Interviewer: The target is bacterial small ribosomal subunit protein uS8: MINYPIGDFLTQIKNASLAGKKTVEVQTSSFIKATARVLQQENYLEDVREEGKKLTLRISYRKKEPIITDIRLISKPGLRIYMARDEIEKRHSPSILIISTPRGVMSSREAIKKGVGGEVIAEIL

The starting nanobody, numbered sequentially rather than by an antibody scheme, is: QLQLVESGGGLVQAGGSMRLSCAASRNIIGYEVGWHRQAPGKQRELVAKILGETPEYADSVKGRFTISRDNTKNTVYLQMNSLKVEDTAVYYCAAEGLLESSPYWGQGTQVTVSS

Predicted starting complex, target first:
């Protein structure tokens, strides 16, 4: 099976959130770091820190519930999903997308603001 | 398949400048692209990389080297200024997509800095 590190990372965040864990530590990469910082910007994570080859982070909670309730992987090996800015803006869901764009990895909110589309990595519920 | 072809290497005097180019066979939007180098008898080391608009540099080249990309030409550049003899190496371009665990590599281009 081909490795899918960003998918593994997001699945780990989902599982840790549902298990009520406070902190998570993972092996870092540029894509994982960029995605974690987007999650922090959207208040799903806190205190994202890179030390050597490791990335540590805290999971955000509100009233004892994780802010993240689900993470759905959208693009994966063998199935790449792209959305233009207009398509992102026309969505009916209040969920946040994590999108890889020409300007970097960002949330659907930031992608609309910056006028870019890209490859949809995941949906955060 | 993504193919990468480096160019721009050669011989340069210490203190001089050189620009390397990495041409990709297709669109590299969404890829992290970087330059690595390997001097004789040493391990390959990261020099600079860029994801989106965000560059990152090895400490040994900060302030002297600049990585940039032109997505309309599917090309990534490494501008090397204030070159030192210790910058002598084969320079390799690498590109890594979010759905892949291994980078694509170019064939390398020799940079030789003479004193």
């Amino acid at each position: 099976m081909i490795n899918y590190p960003i998918g593994d990372f997001l699945t780990q965040i989902k599982n840790a959130s549902l298990a009520g864990k406070k902190t998570v530590e993972v092996q870092t990469s540029s894509f994982i770091k960029a995605t974690a910082r987007v999650l922090q910007q959207e208040n799903y994570l806190e205190d994202v820190r890179e030390e050597g080859k490791k990335l540590t982070l805290r999971i955000s909670y509100r009233k004892k519930e994780p802010i993240i309730t689900d993470i759905r992987l959208i693009s994966k090996p063998g199935l790449r999903i792209y959305m233009a800015r207009d398509e992102i803006e026309k969505r009916h869901s209040p969920s946040i997308l994590i999108i890889s764009t020409p300007r970097g990895v960002m949330s659907s909110r930031e992608a609309i603001k910056k006028g870019v589309g890209g490859e949809v990595i995941a949906e955060i519920l | 398949q993504l193919q990468l072809v480096e160019s721009g290497g050669g011989l340069v005097q210490a203190g001089g400048s050189m620009r390397l180019s990495c041409a990709a066979s297709r669109n590299i939007i969404g890829y992290e692209v970087g330059w690595h180098r390997q001097a004789p008898g040493k391990q390959r080391e990261l020099v600079a990389k860029i994801l989106g608009e965000t560059p990152e540099y090895a400490d040994s080249v900060k302030g002297r080297f600049t990585i940039s990309r032109d997505n309309t030409k599917n090309t990534v550049y490494l501008q090397m200024n204030s070159l030192k003899v210790e910058d002598t190496a084969v320079y390799y371009c690498a590109a890594e997509g979010l759905l892949e665990s291994s980078p694509y590599w170019g064939q390398g281009t020799q940079v030789t800095v003479s004193s």

Designer: All structures and binding effects here are model predictions, so experiments might show something different.

Interviewer: How would binding shift if the binder took on asparagine in place of Gly30 and isoleucine in place of Leu51?

Designer: It is predicted to weaken. Gly30, in CDR1, only grazes the target's Phe31 and Ser100, while Leu51, in CDR2, rests against the target's helical Ser30 and Phe31. The variant has no reliable pose, and I can't separate the effects of the two mutations.

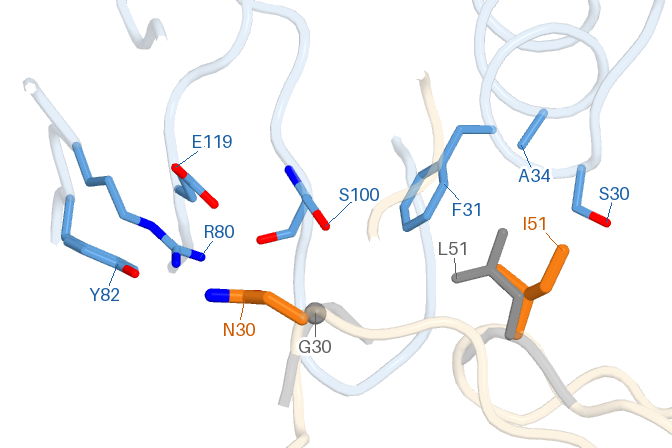
Asparagine in place of Gly30 and isoleucine in place of Leu51 are overlaid on the earlier pose, with old side chains gray, new ones orange and target residues, including Ser30, Phe31 and Ser100, blue. Only one of the repeated predictions is pictured each time, with dashes for its possible hydrogen bonds; the description keeps to bonds found in a majority of the models.

Interviewer: Is the design with tryptophan in place of Glu53 and tyrosine in place of Ser101 an improvement?

Designer: No, it is a predicted regression. Glu53 forms a salt bridge with the target's Arg103, and Ser101 lies against the target's Asn3. Tryptophan cannot keep that charge pairing, which may matter, but the new pose is uncertain and either mutation could be responsible.

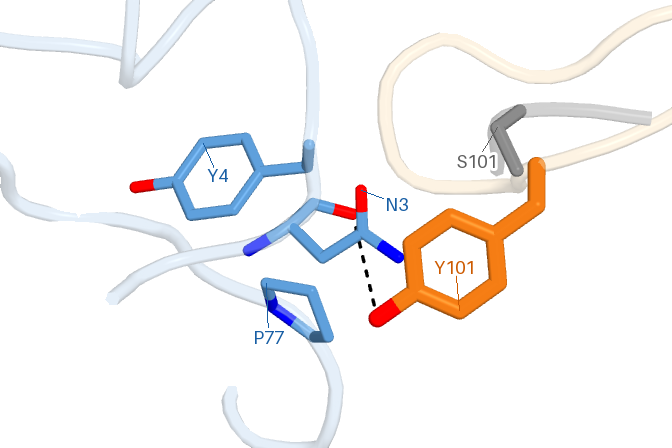
Tyrosine in place of Ser101 is shown with the target's Asn3, Tyr4 and Pro77.

Interviewer: Do leucine in place of Gly30 and aspartate in place of Glu100 enhance affinity over the starting design?

Designer: Yes, predicted affinity is greatly enhanced, and both mutations carry forward. Where glycine made only glancing contact, Leu30 packs against the target's Thr101 and Pro102, and the binder's Leu98 also reaches the target's Glu119. Binder position 100 has no steady contact with either side chain. The added nonpolar packing is therefore the likelier cause, though this design doesn't isolate it.

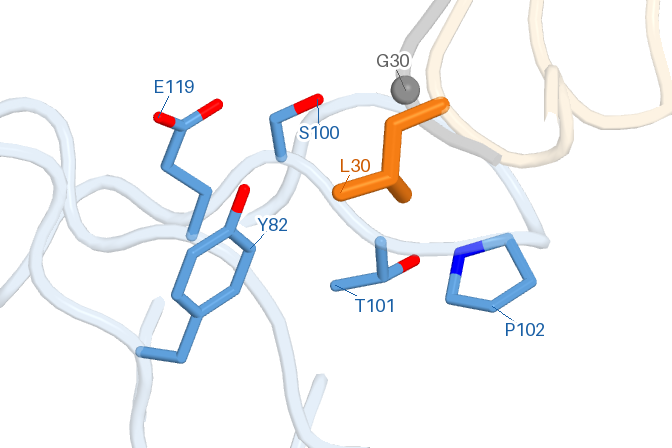
Leucine in place of Gly30 is shown with the target's Ser100, Thr101 and Pro102.

Interviewer: With glycine in place of Leu51, does the binder hold the target more or less avidly?

Designer: Far less avidly, the predictions say. Glycine removes the side chain that covers the target's Ser30 and Phe31. No dependable pose emerges, but I infer that this hydrophobic contact is an anchor.

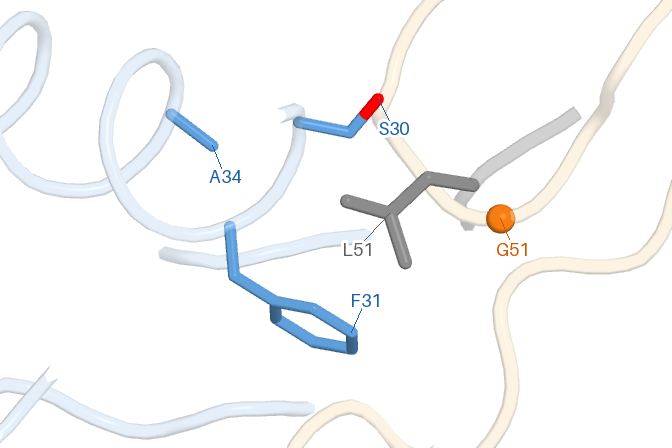
Glycine in place of Leu51 is overlaid on the earlier pose beside the target's Ser30, Phe31 and Ala34.

Interviewer: How would binding shift with valine in place of Leu51?

Designer: It is expected to weaken sharply. Valine is hydrophobic too, but it is shorter and branches next to the backbone. It may fall short of the target's Ser30 and Phe31, although the pose is too uncertain to show that.

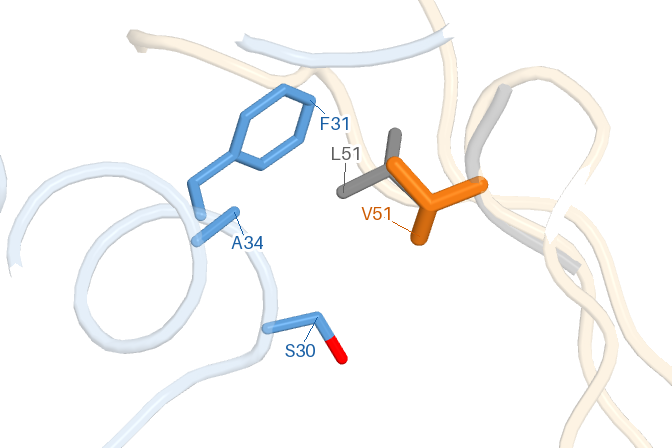
Valine in place of Leu51 is overlaid on the earlier pose beside the target's Ser30, Phe31 and Ala34.

Interviewer: Does lysine in place of Leu51 improve binding?

Designer: No, it is a large computed regression, again without a trustworthy pose. Lysine has the length, but it would bring a charge next to the target's Phe31 ring. The position seems to need both reach and nonpolar character.

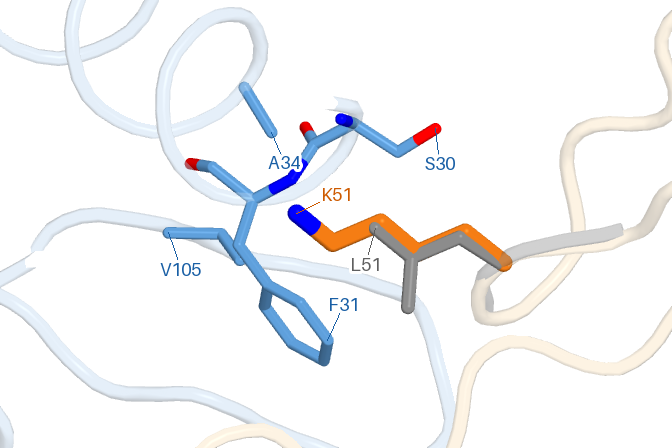
Lysine in place of Leu51 is overlaid on the earlier pose beside the target's Ser30, Phe31, Ala34 and Val105.

Interviewer: Does proline in place of Glu32 enhance affinity over the best design so far?

Designer: No, predicted affinity is greatly diminished. Glu32, in CDR1, hydrogen-bonds to the target's Ser30. Proline's side chain cannot make that bond, and its ring may distort the backbone. Both explanations are inferences, since the variant can't be placed with confidence.

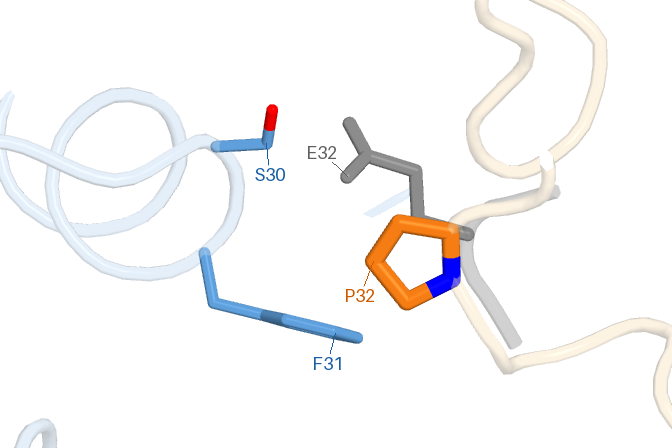
Proline in place of Glu32 is overlaid on the earlier pose beside the target's Ser30 and Phe31.

Interviewer: With glutamine in place of Glu96, does it bind more or less avidly?

Designer: More avidly, as modelled, and this becomes the best design so far. This CDR3 residue only brushes the target's Phe31 before and after, so its own contacts don't explain the gain. Elsewhere, the binder's Leu99 picks up the target's Ser75. Removing a charge near a nonpolar patch may help the loop settle.

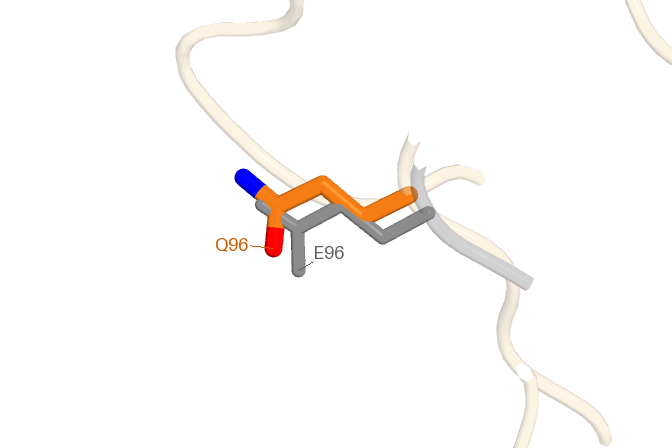
Glutamine in place of Glu96 is shown with no target residue close enough to be drawn.

Interviewer: How would binding shift if the binder took on phenylalanine in place of Gly52?

Designer: It is predicted to weaken a great deal. Gly52, in CDR2, skims the target's loop from Pro102 to Gly104. The new ring contacts the target's Phe31, Pro102, Gly104 and Val105, and the binder's Asp100 gains a salt bridge to the target's Arg80. However, the binder's Glu53 loses its packing and salt bridge with the target's Arg103, and its Glu32 no longer packs against the target's Ser30. The bulk seems to displace contacts worth more than those it adds.

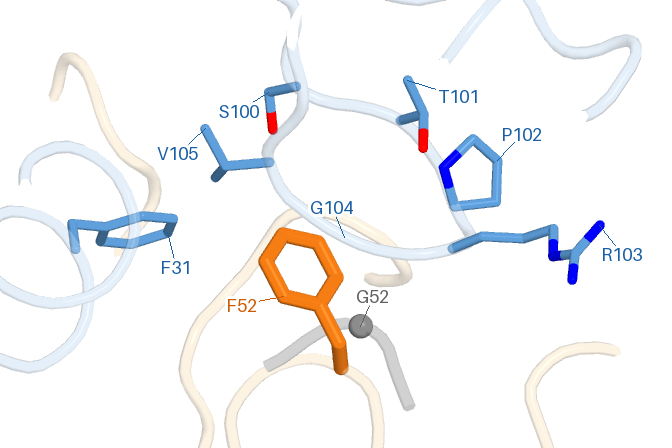
Phenylalanine in place of Gly52 is shown with the target's Phe31 and Ser100 through Val105.

Interviewer: Is proline in place of Leu98 an improvement?

Designer: Yes, it is a predicted improvement, and it is kept. Leucine touches the target's Ile6, Phe31, Glu119 and Ile121. Proline retains Phe31 and Ile121, gives up the other two and adds the target's Ser100. The binder's Glu32 now meets Phe31 as well, and its Leu99 takes over the Glu119 contact. The compact, rigid ring may hold CDR3 in a shape that fits better.

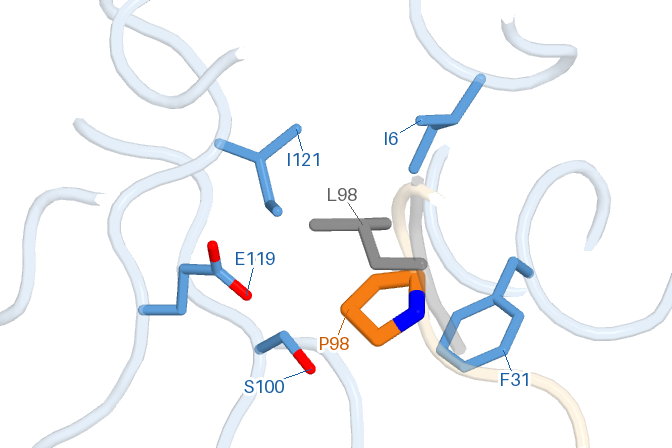
Proline in place of Leu98 is shown with the target's Ile6, Phe31, Ser100, Glu119 and Ile121.

Interviewer: Does methionine in place of Gly52 give higher affinity than the best design so far?

Designer: No, computed affinity is diminished. Methionine presses on the target's Pro102, Arg103 and Gly104, which glycine hardly reaches. Meanwhile the binder's Glu32 loses the target's Phe31, and its Pro98 loses the target's Ser100. As with phenylalanine, filling this space costs contacts elsewhere, which suggests that glycine lets the binder sit closer.

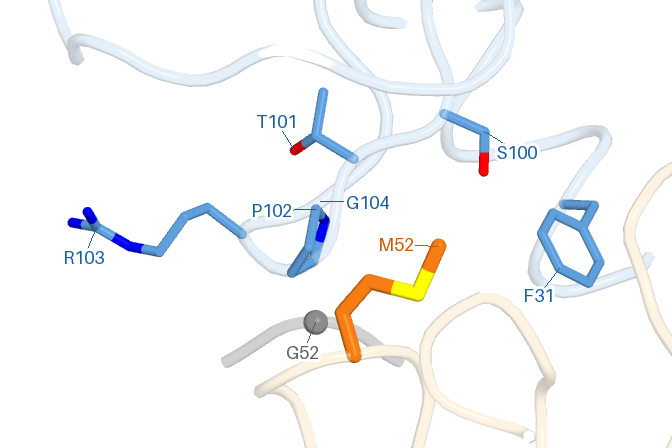
Methionine in place of Gly52 is shown with the target's Phe31 and Ser100 through Gly104.

Interviewer: With phenylalanine in place of Ile29 and leucine in place of Gly97, does it bind more or less avidly?

Designer: Much less avidly, by prediction. Ile29, in CDR1, leans on the target's Pro102, and Gly97, in CDR3, just reaches the target's Phe31. A larger side chain could crowd either site, or CDR3 may need glycine's backbone freedom. Without a reliable pose, this design alone can't tell us which.

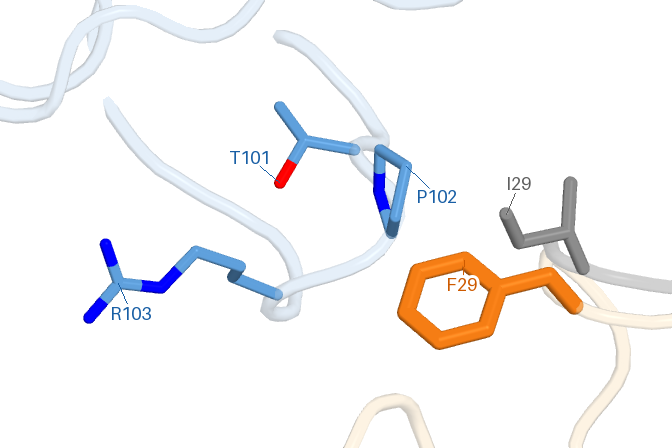
Phenylalanine in place of Ile29 is overlaid on the earlier pose beside the target's Thr101, Pro102 and Arg103.

Interviewer: How would binding shift with glycine in place of Leu99?

Designer: It is expected to weaken severely. Leu99 nestles among the target's Tyr4, Ser75, Lys76, Arg80 and Glu119, whereas glycine keeps only faint contact with Tyr4 and Arg80. The binder's Pro98 also loses the target's Ile121. Leucine probably anchors CDR3 against the aromatic ring and the carbon stretches of those charged side chains.

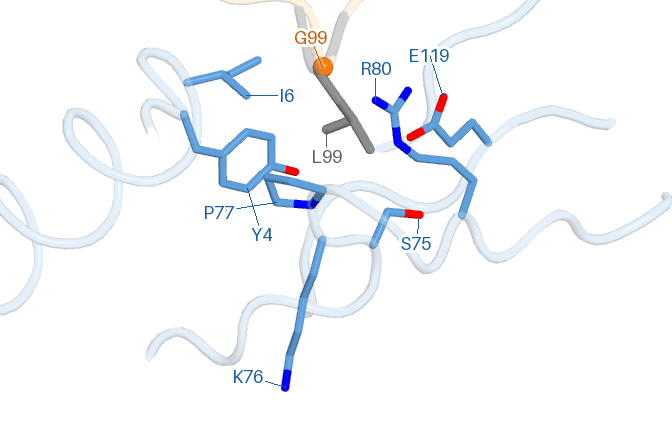
Glycine in place of Leu99 is shown with the target's Tyr4, Ser75, Lys76, Arg80 and Glu119.

Interviewer: Does phenylalanine in place of Leu51 represent an improvement?

Designer: No, predicted binding is about the same, so leucine stays. The ring keeps the contacts with the target's Ser30 and Phe31 and extends to its Ala34, without clear benefit. That fits the idea that this helix needs a sizeable hydrophobic partner, which glycine, valine and lysine don't provide.

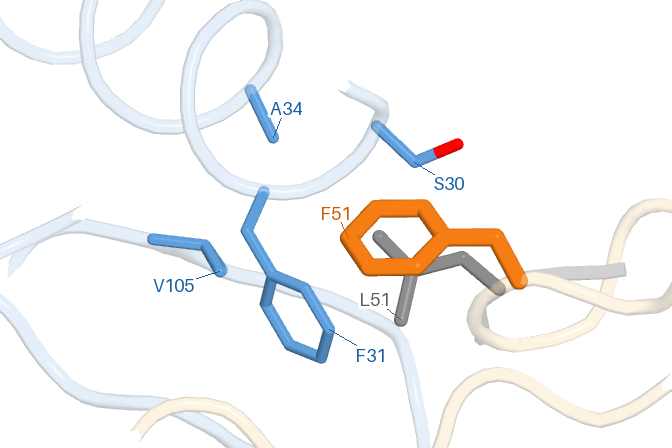
Phenylalanine in place of Leu51 is shown with the target's Ser30, Phe31, Ala34 and Val105.

Interviewer: Does valine in place of Ile29 enhance affinity?

Designer: No, modelled affinity is comparable, and isoleucine remains. Both side chains rest on the target's Pro102, so isoleucine's extra carbon appears to contribute little.

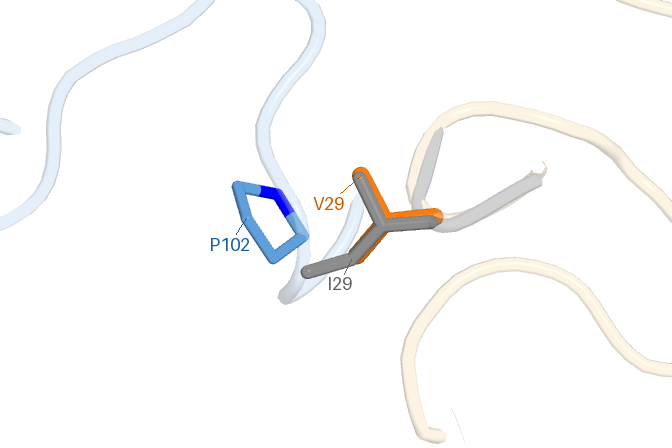
Valine in place of Ile29 is shown with the target's Pro102.

Interviewer: With leucine in place of Pro98 and tyrosine in place of Leu99, does it bind more or less avidly?

Designer: Far less avidly, as computed. Both residues leave their former partners. Leu98 now lies on the target's Ile74, while Tyr99 meets the target's Arg72 and hydrogen-bonds to the backbone of its Leu73. The binder's Glu32 also loses the target's Phe31. Undoing the proline presumably costs something, but earlier designs hold the original site with Leu98, so I suspect that tyrosine fits poorly and drives the move.

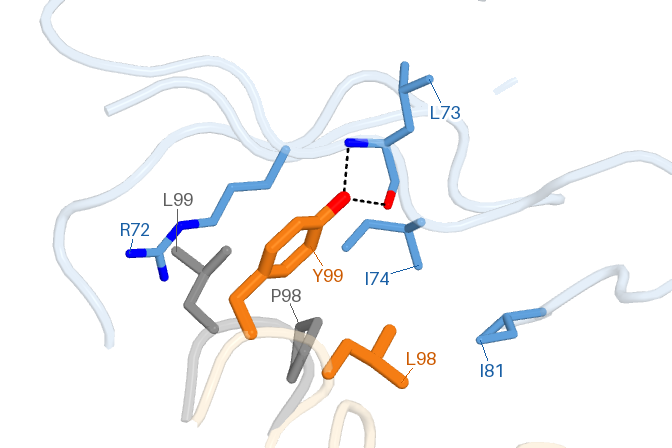
Leucine in place of Pro98 and tyrosine in place of Leu99 are shown by the target's Arg72, Leu73, Ile74 and Ile81, with the old binder overlaid on the new pose.

Interviewer: How would binding shift with only phenylalanine in place of Ile29?

Designer: It is predicted to hardly shift, so isoleucine is retained. Phenylalanine sits against the target's Pro102, as isoleucine and valine do. Because it is tolerated alone, the large loss in the earlier pair probably comes from leucine in place of Gly97, by itself or through the combination.

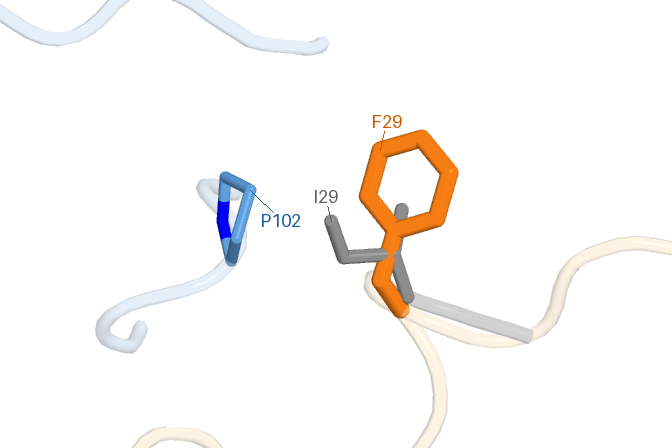
Phenylalanine in place of Ile29 is shown with the target's Pro102.

Interviewer: Which design comes out best overall?

Designer: It is the one with leucine in place of Gly30, glutamine in place of Glu96, proline in place of Leu98 and aspartate in place of Glu100. It is predicted to bind far better than the start, with a confidently modelled interface. Its sequence is: QLQLVESGGGLVQAGGSMRLSCAASRNIILYEVGWHRQAPGKQRELVAKILGETPEYADSVKGRFTISRDNTKNTVYLQMNSLKVEDTAVYYCAAQGPLDSSPYWGQGTQVTVSS

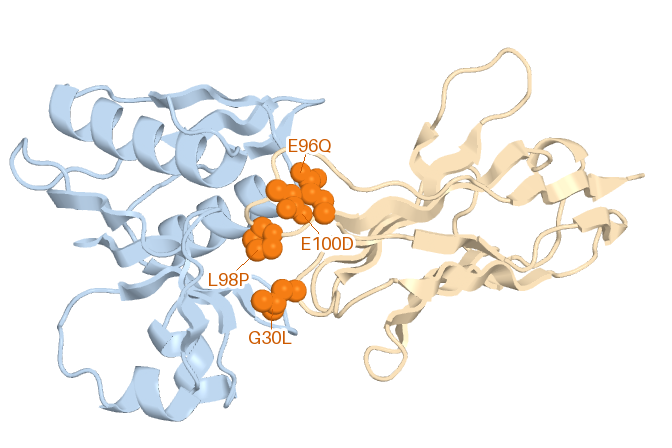
The whole final complex is shown with the target pale blue, the binder pale orange and the side chains that differ from the start as orange spheres.

Interviewer: So what does this target want from a binder?

Designer: The predictions favor nonpolar packing from all three CDRs. Binder position 51 needs a large hydrophobic side chain, leucine or phenylalanine, against the target's Ser30 and Phe31. In CDR3, Pro98 suits the target's Phe31, Ser100 and Ile121, and Leu99 fills the site around the target's Tyr4, Lys76 and Arg80. Neutral glutamine is preferred to glutamate at binder position 96. In CDR1, Leu30 against the target's Thr101 and Pro102 looks valuable, though its gain is only seen together with Asp100. Binder position 29 accepts isoleucine, valine or phenylalanine.

The favored design also keeps polar contacts around that core. Its Glu32 and Lys49 hydrogen-bond to the target's Ser30, while its Glu53 and Glu56 form salt bridges with the target's Arg103 and Lys33, respectively. Lys49 and Glu56 are never varied, so their importance is less certain.

On the binder, the predictions argue against small or charged residues at 51, proline at 32, glycine at 99, and probably tyrosine at 99 and leucine at 97. They also favor keeping Gly52, where bulkier side chains gain contacts of their own but cost others across the interface.